Mutating a minibinder against a Hymenobacter DUF7674 protein

The target is a DUF7674 domain-containing protein from Hymenobacter.

Target sequence: MIPQAVNIEFSQGHINKVFVALTSTDEELRNYFSKYIHNEYDDDLSERLYYLDIAEIARFLVDKVEMEQTIFFQDLFAQIEVILSKCDSYVDELVVFGLFESIQNNCSHRATDYYYSFDKWLHPISKQKWDGLIDRWEGEDWRDKGIDS

Starting minibinder: MKYYDLSQEERSEINKRVRKFLRSFGDNPALKLNQGMVIARALSRSGFLSEDEVLEISEEDGEYYIGVDDPEYGEENKKVVEKLIKFIEEILQ

The two are predicted to dock like this:
Amino acid sequence: MIPQAVNIEFSQGHINKVFVALTSTDEELRNYFSKYIHNEYDDDLSERLYYLDIAEIARFLVDKVEMEQTIFFQDLFAQIEVILSKCDSYVDELVVFGLFESIQNNCSHRATDYYYSFDKWLHPISKQKWDGLIDRWEGEDWRDKGIDS
Amino acid sequence: MKYYDLSQEERSEINKRVRKFLRSFGDNPALKLNQGMVIARALSRSGFLSEDEVLEISEEDGEYYIGVDDPEYGEENKKVVEKLIKFIEEILQ
């Protein structure tokens, strides 16, 4: 078997590259996130909690789902797939347990489906990891049973 | 009280209290990197999952991601995770 080389472009040591990649997919998202960072940290970025920062992105996205303003999701989820294909384990965790889990939690708080409604945007790596979060709660056969949120 | 029901100003105040609490553990770079997921889960899942369920999920992920099962730091990390979860649940009551 020929070993595959892994090209790591998104890593813990360059975490801002992840946030730039995510927020560059939509002007309103970029502006929202810039305002959040300024208000939250008052120029003292030494105390950033990246999981809280990415949860604010998740909240913005679910707001957009509810407003039916999701045209940019095609570009966003394509970029998420690129990140997941070229990241270290820290960034992988941040995207899955930070971003995806927060999107799912935000939807759950608002009685908005997340079991199936994101399928149209999820690329293969993203879908496996997205479904993996639901698998933890429902077991691996929830799609066969038609379980929803 | 559910974190997701709070305004951005209210969430920021909770976040500041969490960061102040974190400073009480001193400088531990591994804990800061590993703590973020636990903090986000405890904040986001208050009212959905019990303290034990949040801790168990974080411990499982710690074998891969948080370092709770690390042979050198795992026990200390686990104690910090438990304290963080309890603190967050208290401030969200």
């Amino acid at each position: 078997m020929i070993p595959q080389a892994v090209n790591i472009e998104f890593s813990q040591g360059h975490i801002n590259k992840v946030f730039v990649a995510l927020t560059s997919t939509d002007e309103e998202l970029r502006n929202y996130f810039s305002k959040y960072i300024h208000n939250e940290y008052d120029d003292d970025l030494s105390e950033r909690l990246y999981y809280l920062d990415i949860a604010e992105i998740a909240r913005f996205l679910v707001d957009k789902v509810e407003m039916e303003q999701t045209i940019f999701f095609q570009d966003l989820f394509a970029q998420i797939e690129v990140i997941l294909s070229k990241c270290d384990s820290y960034v992988d965790e941040l995207v899955v347990f930070g971003l995806f889990e927060s999107i799912q939690n935000n939807c759950s708080h608002r009685a908005t489906d997340y079991y199936y409604s994101f399928d149209k945007w999820l690329h293969p790596i993203s879908k496996q990891k997205w479904d993996g979060l639901i698998d933890r709660w429902e077991g691996e056969d929830w799609r066969d049973k038609g379980i929803d949120s | 009280m559910k974190y997701y029901d709070l305004s951005q100003e209210e969430r920021s105040e909770i976040n500041k209290r969490v960061r102040k609490f974190l400073r009480s553990f001193g400088d531990n770079p591994a804990l800061k990197l590993n703590q973020g997921m636990v903090i986000a889960r405890a904040l986001s899942r208050s009212g959905f999952l019990s303290e034990d369920e949040v801790l168990e999920i974080s411990e499982e992920d710690g074998e891969y991601y948080i370092g709770v099962d690390d042979p050198e730091y795992g026990e200390e990390n686990k104690k910090v995770v438990e304290k963080l979860i309890k603190f967050i649940e208290e401030i969200l009551q």

All structures and binding effects here are computed from models, not measured.

How does the binder mutant R11F, I57M, Y64F look for binding?

Result: Poor; predicted binding deteriorates sharply against the reference, the best design so far, which for now is the starting one. The binder's R11 forms a salt bridge with target E56 that phenylalanine cannot make, while I57 and Y64 contribute little contact. The mutant has no reliable pose, and the lost bridge is only a suspect. As with every mutant that falls short, its mutations are dropped.

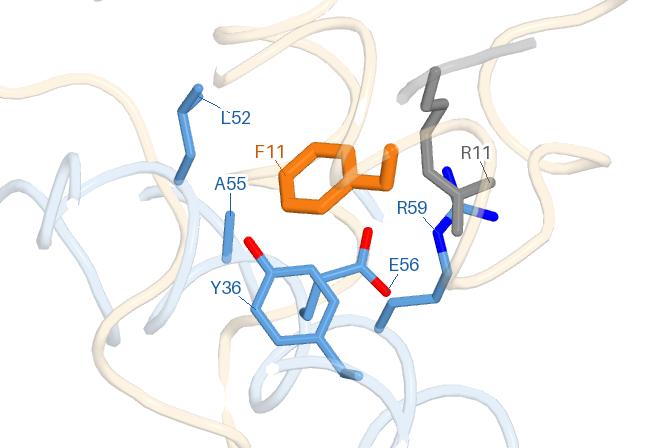
R11F overlaid on the reference pose near target E56 and R59, with the old side chain gray, the new one orange and target residues blue. Each close-up shows one of several predicted models, with close polar atoms joined by dashes; the text counts only contacts that most of the models share.

Do Q8E and L43W together help or hurt?

Result: They hurt badly in the prediction. The binder's Q8 grazes target Y32, Y36 and E56, and its L43 rests against target L52. The mutant cannot be placed with confidence. Glutamate may repel E56, or tryptophan may be too bulky beside L52.

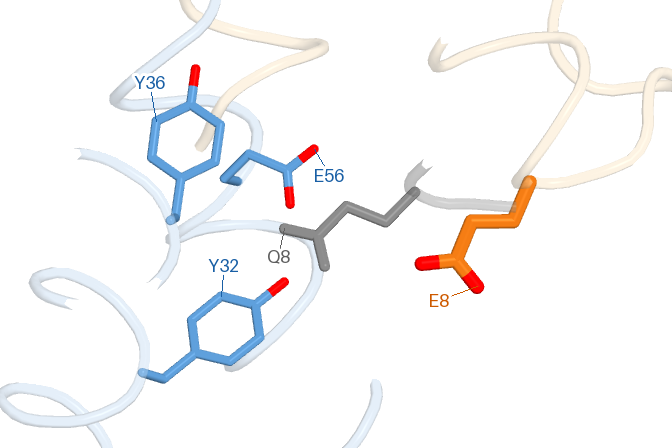
Q8E overlaid on the reference pose near target Y32, Y36 and E56.

Could you tell me whether R41T with L84A improves affinity?

Result: No, predicted affinity drops steeply. The binder's R41 forms a salt bridge with target E101, and threonine has neither the reach nor the charge to replace it. No dependable pose emerges. L84 has no steady target contact, though shrinking it could unsettle the binder's fold.

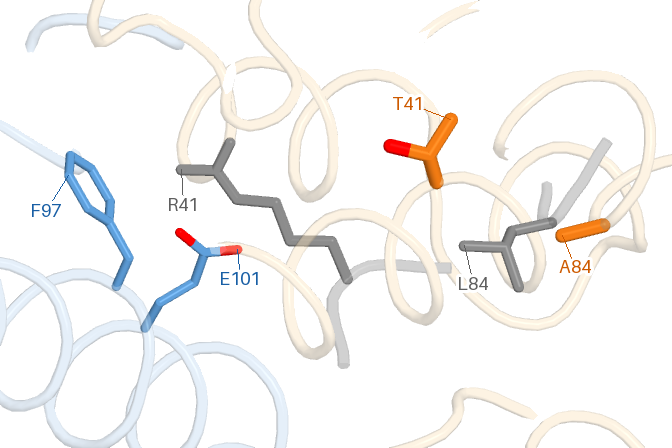
R41T and L84A overlaid on the reference pose, with target F97 and E101.

Does pairing N15S with R41L do anything to binding?

Result: Yes, it greatly weakens modelled binding. The binder's N15 hydrogen-bonds to target E40 and lies against L52. Serine may be too short for that, and leucine at 41 cannot bridge to target E101. The pose becomes uncertain, and either mutation could be responsible.

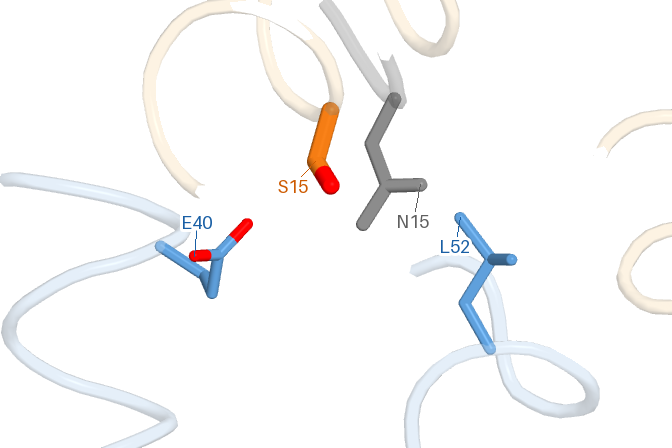
N15S beside target E40 and L52.

Might R41M be expected to bind more poorly?

Result: Yes, much poorer binding is expected. Methionine keeps much of arginine's length but none of its charge, and the binder no longer docks convincingly. This lone mutation suggests that the salt bridge to target E101 helps hold the complex together.

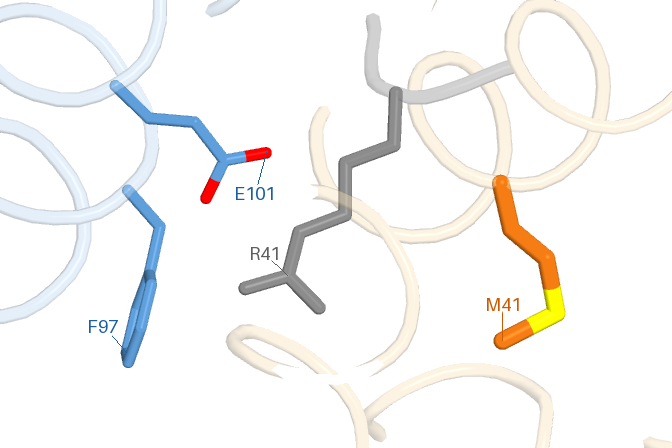
R41M overlaid on the reference pose near target F97 and E101.

What's the predicted effect of E51L on binding?

Result: Positive. Binder position 51, in helix 3, has no steady target contact as either glutamate or leucine. Elsewhere, the binder's K16 gains a hydrogen bond to the backbone of target N39 and settles against E40, so the benefit seems indirect. This mutant becomes the reference.

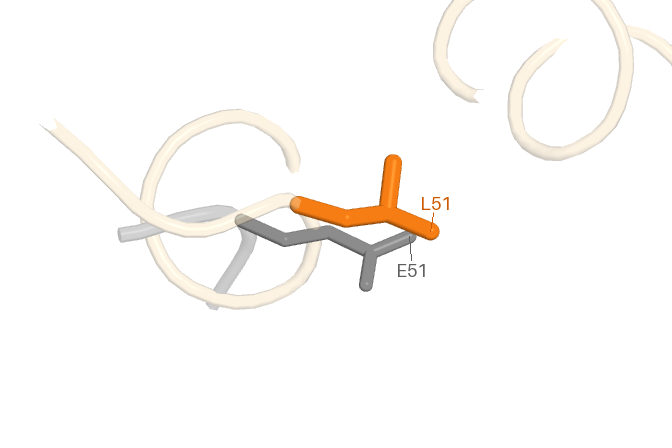
E51L, with no target residue close enough to draw.

How does the combination I39N, R41K, Y65F look for binding?

Result: Poor; predicted binding falls far below the reference, with no trustworthy pose. The binder's I39 sits against target L49 and L52, greasy neighbours ill suited to asparagine. Lysine keeps the charge at 41 but may not reach target E101 as well. Y65 has no steady contact in this reference. The three effects cannot be separated.

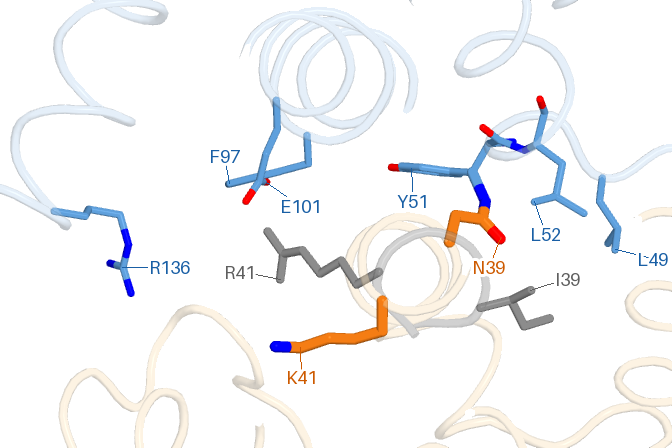
I39N and R41K with target L49, L52, F97 and E101.

Do Y4F, S12D and L33Q help or hurt?

Result: They are predicted to hurt a great deal. The binder's Y4 lies against target N105, N106 and H109, its S12 hydrogen-bonds to target E40, and L33 makes no lasting contact. The mutant's placement is unresolved. Aspartate facing acidic E40 is a plausible cause, though not an isolated one.

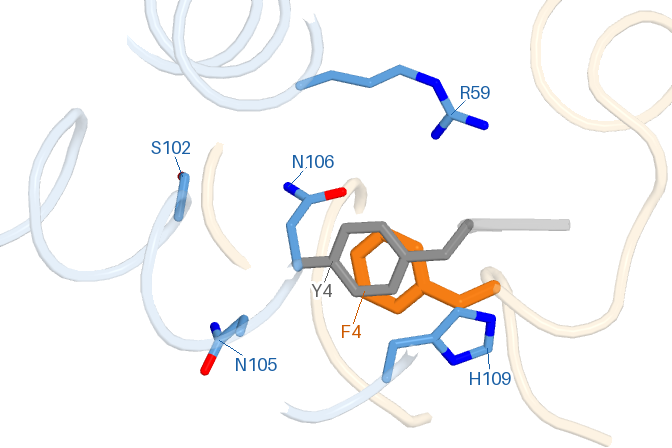
Y4F overlaid on the reference pose near target N105, N106 and H109.

Would you say R41Y improves affinity for the target?

Result: No, computed affinity drops heavily. Tyrosine loses the salt bridge to target E101 and finds no steady contact of its own. The pose shifts: the binder's Y65 meets target F97, but its A40, L43 and R45 part from target Y51, L52 and E101, respectively. R41 appears to help position all of helix 2.

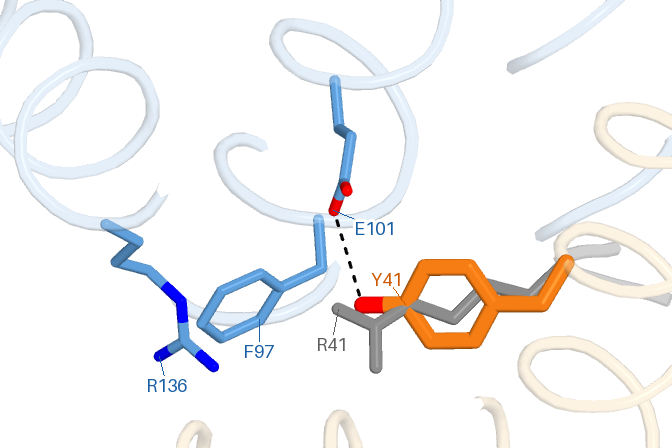
R41Y beside target F97, E101 and R136.

Does R41L with I57V do anything to binding?

Result: Yes, it weakens predicted binding severely and leaves the pose in doubt. The binder's I57 only brushes target R136 and W137, and valine is a modest trim. Losing the bridge from R41 to target E101 is the likelier explanation.

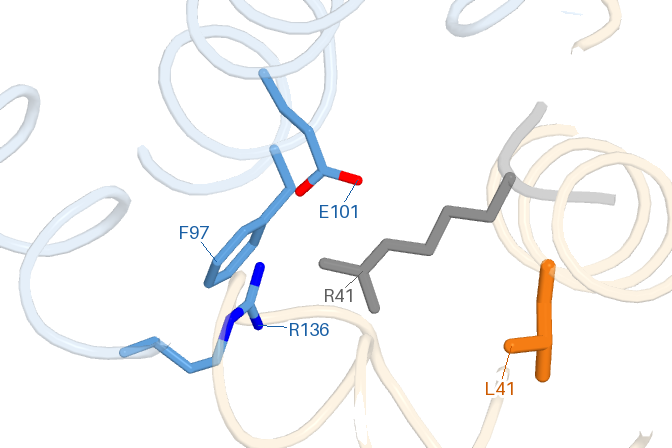
R41L overlaid on the reference pose near target F97, E101 and R136.

Might the L33M, M37D, D61T mutant be expected to bind more poorly?

Result: Yes, far poorer binding is expected, and no clear pose is found. The binder's M37 nestles against target Y51 and F97, an aromatic surface where aspartate's charge is probably costly. D61T also removes the charge that pairs with target R136, while L33 has no steady contact to lose.

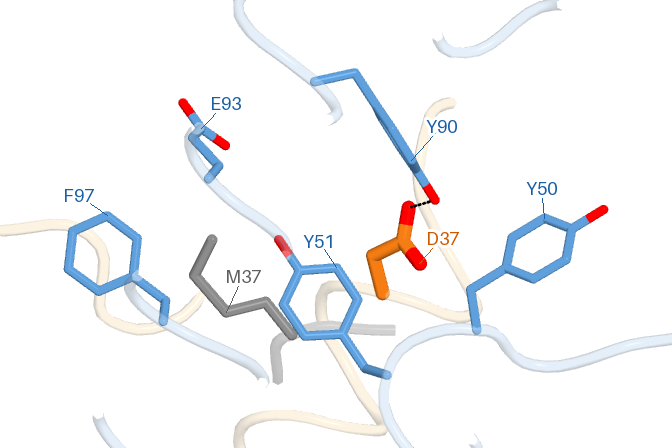
M37D among target Y50, Y51, Y90, E93 and F97.

What's the predicted effect of N15M?

Result: Negative, strongly so. Methionine might suit nearby target L52, but it cannot reproduce the binder's hydrogen bond from N15 to target E40. The mutant has no credible pose, which suggests that this position needs its amide.

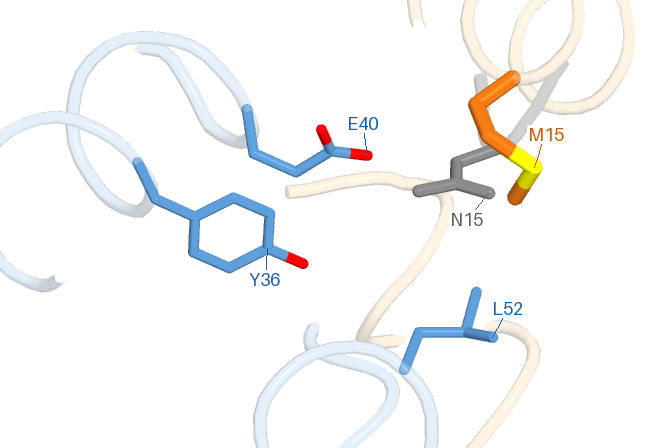
N15M overlaid on the reference pose near target Y36, E40 and L52.

How does V80T with E82K look for binding?

Result: Promising; predicted binding improves greatly. Both positions lie in binder helix 4, without steady target contact before or after. The binder's V18 and A40 gain packing on target L49 and L52, respectively, and Y4 hydrogen-bonds to the backbone of target S102, while Q8 and K16 lose contacts. These shifts do not reveal how either mutation acts. Both join E51L in the new reference.

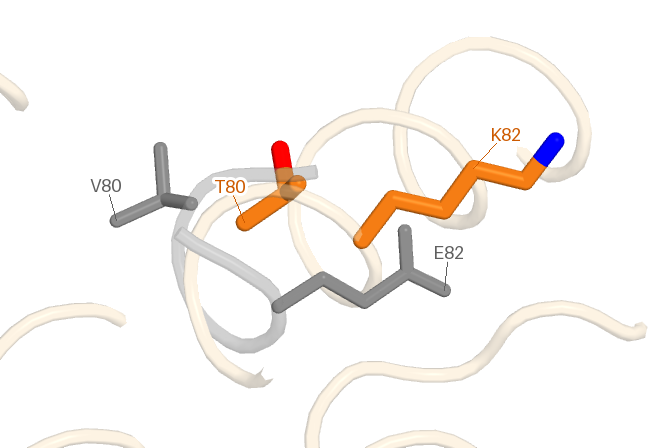
V80T and E82K, with no target residue close enough to draw.

Does N34D help or hurt?

Result: It hurts modelled binding considerably. The binder's N34 has no steady target contact, and aspartate merely skims target Y90. Farther off, the binder's F48 gains contact with target H109, but the hydrogen bonds from Y4 to target S102 and from G47 to H109 disappear. The local contacts do not explain so large a loss.

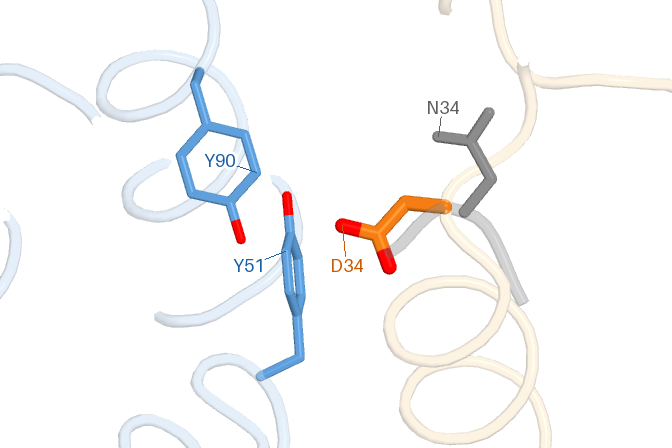
N34D near target Y51 and Y90.

Can you tell me whether L22F, A30G and G47N improve affinity?

Result: Yes, predicted affinity improves. The binder's F22 rests against target L49, which the smaller leucine only grazed. N47 hydrogen-bonds to target H109, as glycine's backbone did, and G30 comes just within reach of target Q12 and Y90. The binder's N15, L33 and M37 gain hydrophobic neighbours, though Y4 loses two hydrogen bonds. Fuller packing may explain the gain, but no single mutation can claim it. All three enter the reference.

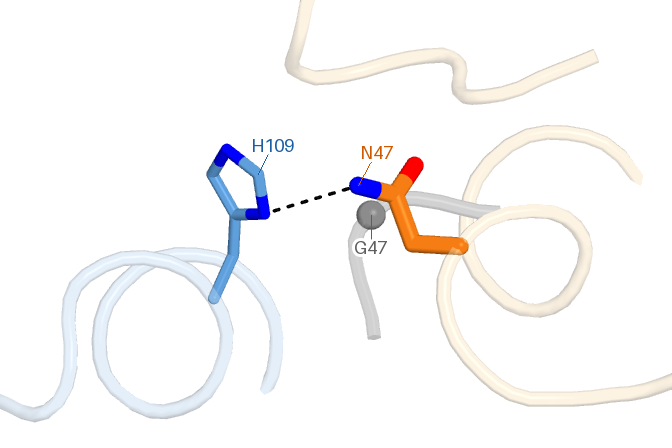
G47N beside target H109.

Does R41L alone do anything to binding?

Result: Yes, it weakens predicted binding. Leucine keeps arginine's contact with target F97 and touches E101, but cannot form the salt bridge. The binder's R45 takes over that pairing, which may be why the loss is smaller than in earlier mutants at 41.

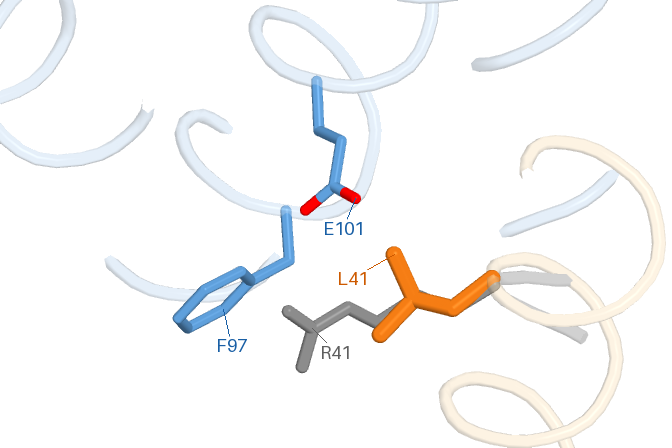
R41L beside target F97 and E101.

Might Y4F with S12D be expected to bind more poorly?

Result: Yes, much poorer binding is expected, again without a settled pose, so this pair is damaging even without L33Q. Phenylalanine keeps the ring that lies against target N105, N106 and H109 but lacks the hydroxyl. Aspartate replaces a hydrogen-bond donor to target E40 with a like charge. Repulsion seems likelier, but neither mutation is tested alone.

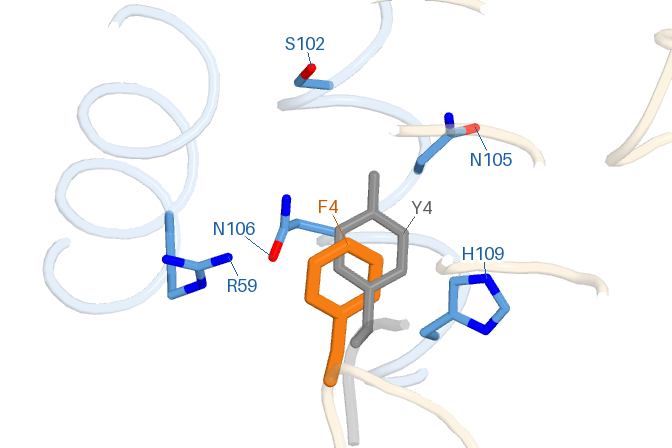
Y4F near target R59, S102, N105, N106 and H109.

What's the predicted effect of Y65N?

Result: Negative, by a wide margin. The binder's Y65 leans on target E93, which the shorter asparagine hardly reaches. The binder's N15 and L33 also lose packing on target L49 and I15, respectively, and new polar contacts from Y4 and R19 do not compensate. The ring may help steady the binder's orientation.

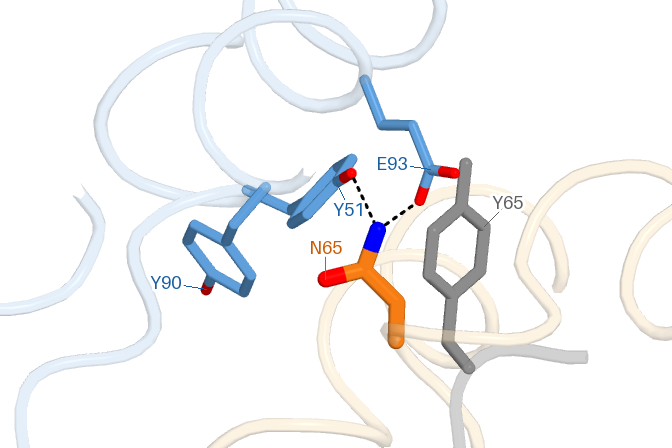
Y65N near target Y51, Y90 and E93, with the old binder overlaid on the new pose.

The best design carries L22F, A30G, G47N, E51L, V80T and E82K. It is predicted to bind far better than the start, with a confidently modelled interface.

Final minibinder: MKYYDLSQEERSEINKRVRKFFRSFGDNPGLKLNQGMVIARALSRSNFLSLDEVLEISEEDGEYYIGVDDPEYGEENKKTVKKLIKFIEEILQ

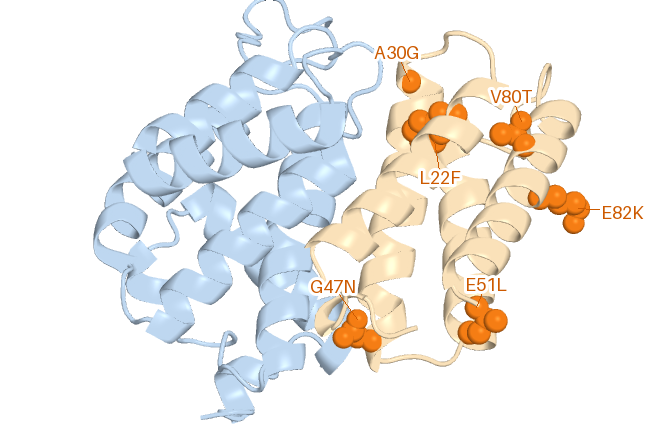
The final complex, with the target pale blue, the binder pale orange and mutated side chains as orange spheres.

The predictions favor a binder that answers the target's acidic residues with positive charges and hydrogen-bond donors. The evidence is strongest for arginine at binder position 41, facing target E101, followed by asparagine at 15, facing E40. S12 also bonds to target E40, and R11 and R23 pair with E56 and E47, though none of these is tested alone.

The favored design also covers the target's hydrophobic patches, with binder V18 and F22 on L49, M37 and A40 on Y51, and L33 on I15, Y50 and Y90. Its Y4 and F48 rings flank target H109, its S44 and N47 hydrogen-bond to N105 and H109, and its Y65 needs bulk against E93. The models argue against neutralizing position 41, making 15 nonpolar, shrinking 65, or adding an acid at 34 and probably at 12 or 37. Positions off the interface also deserve attention, since mutations in helices 3 and 4 improve predicted binding without steadily touching the target.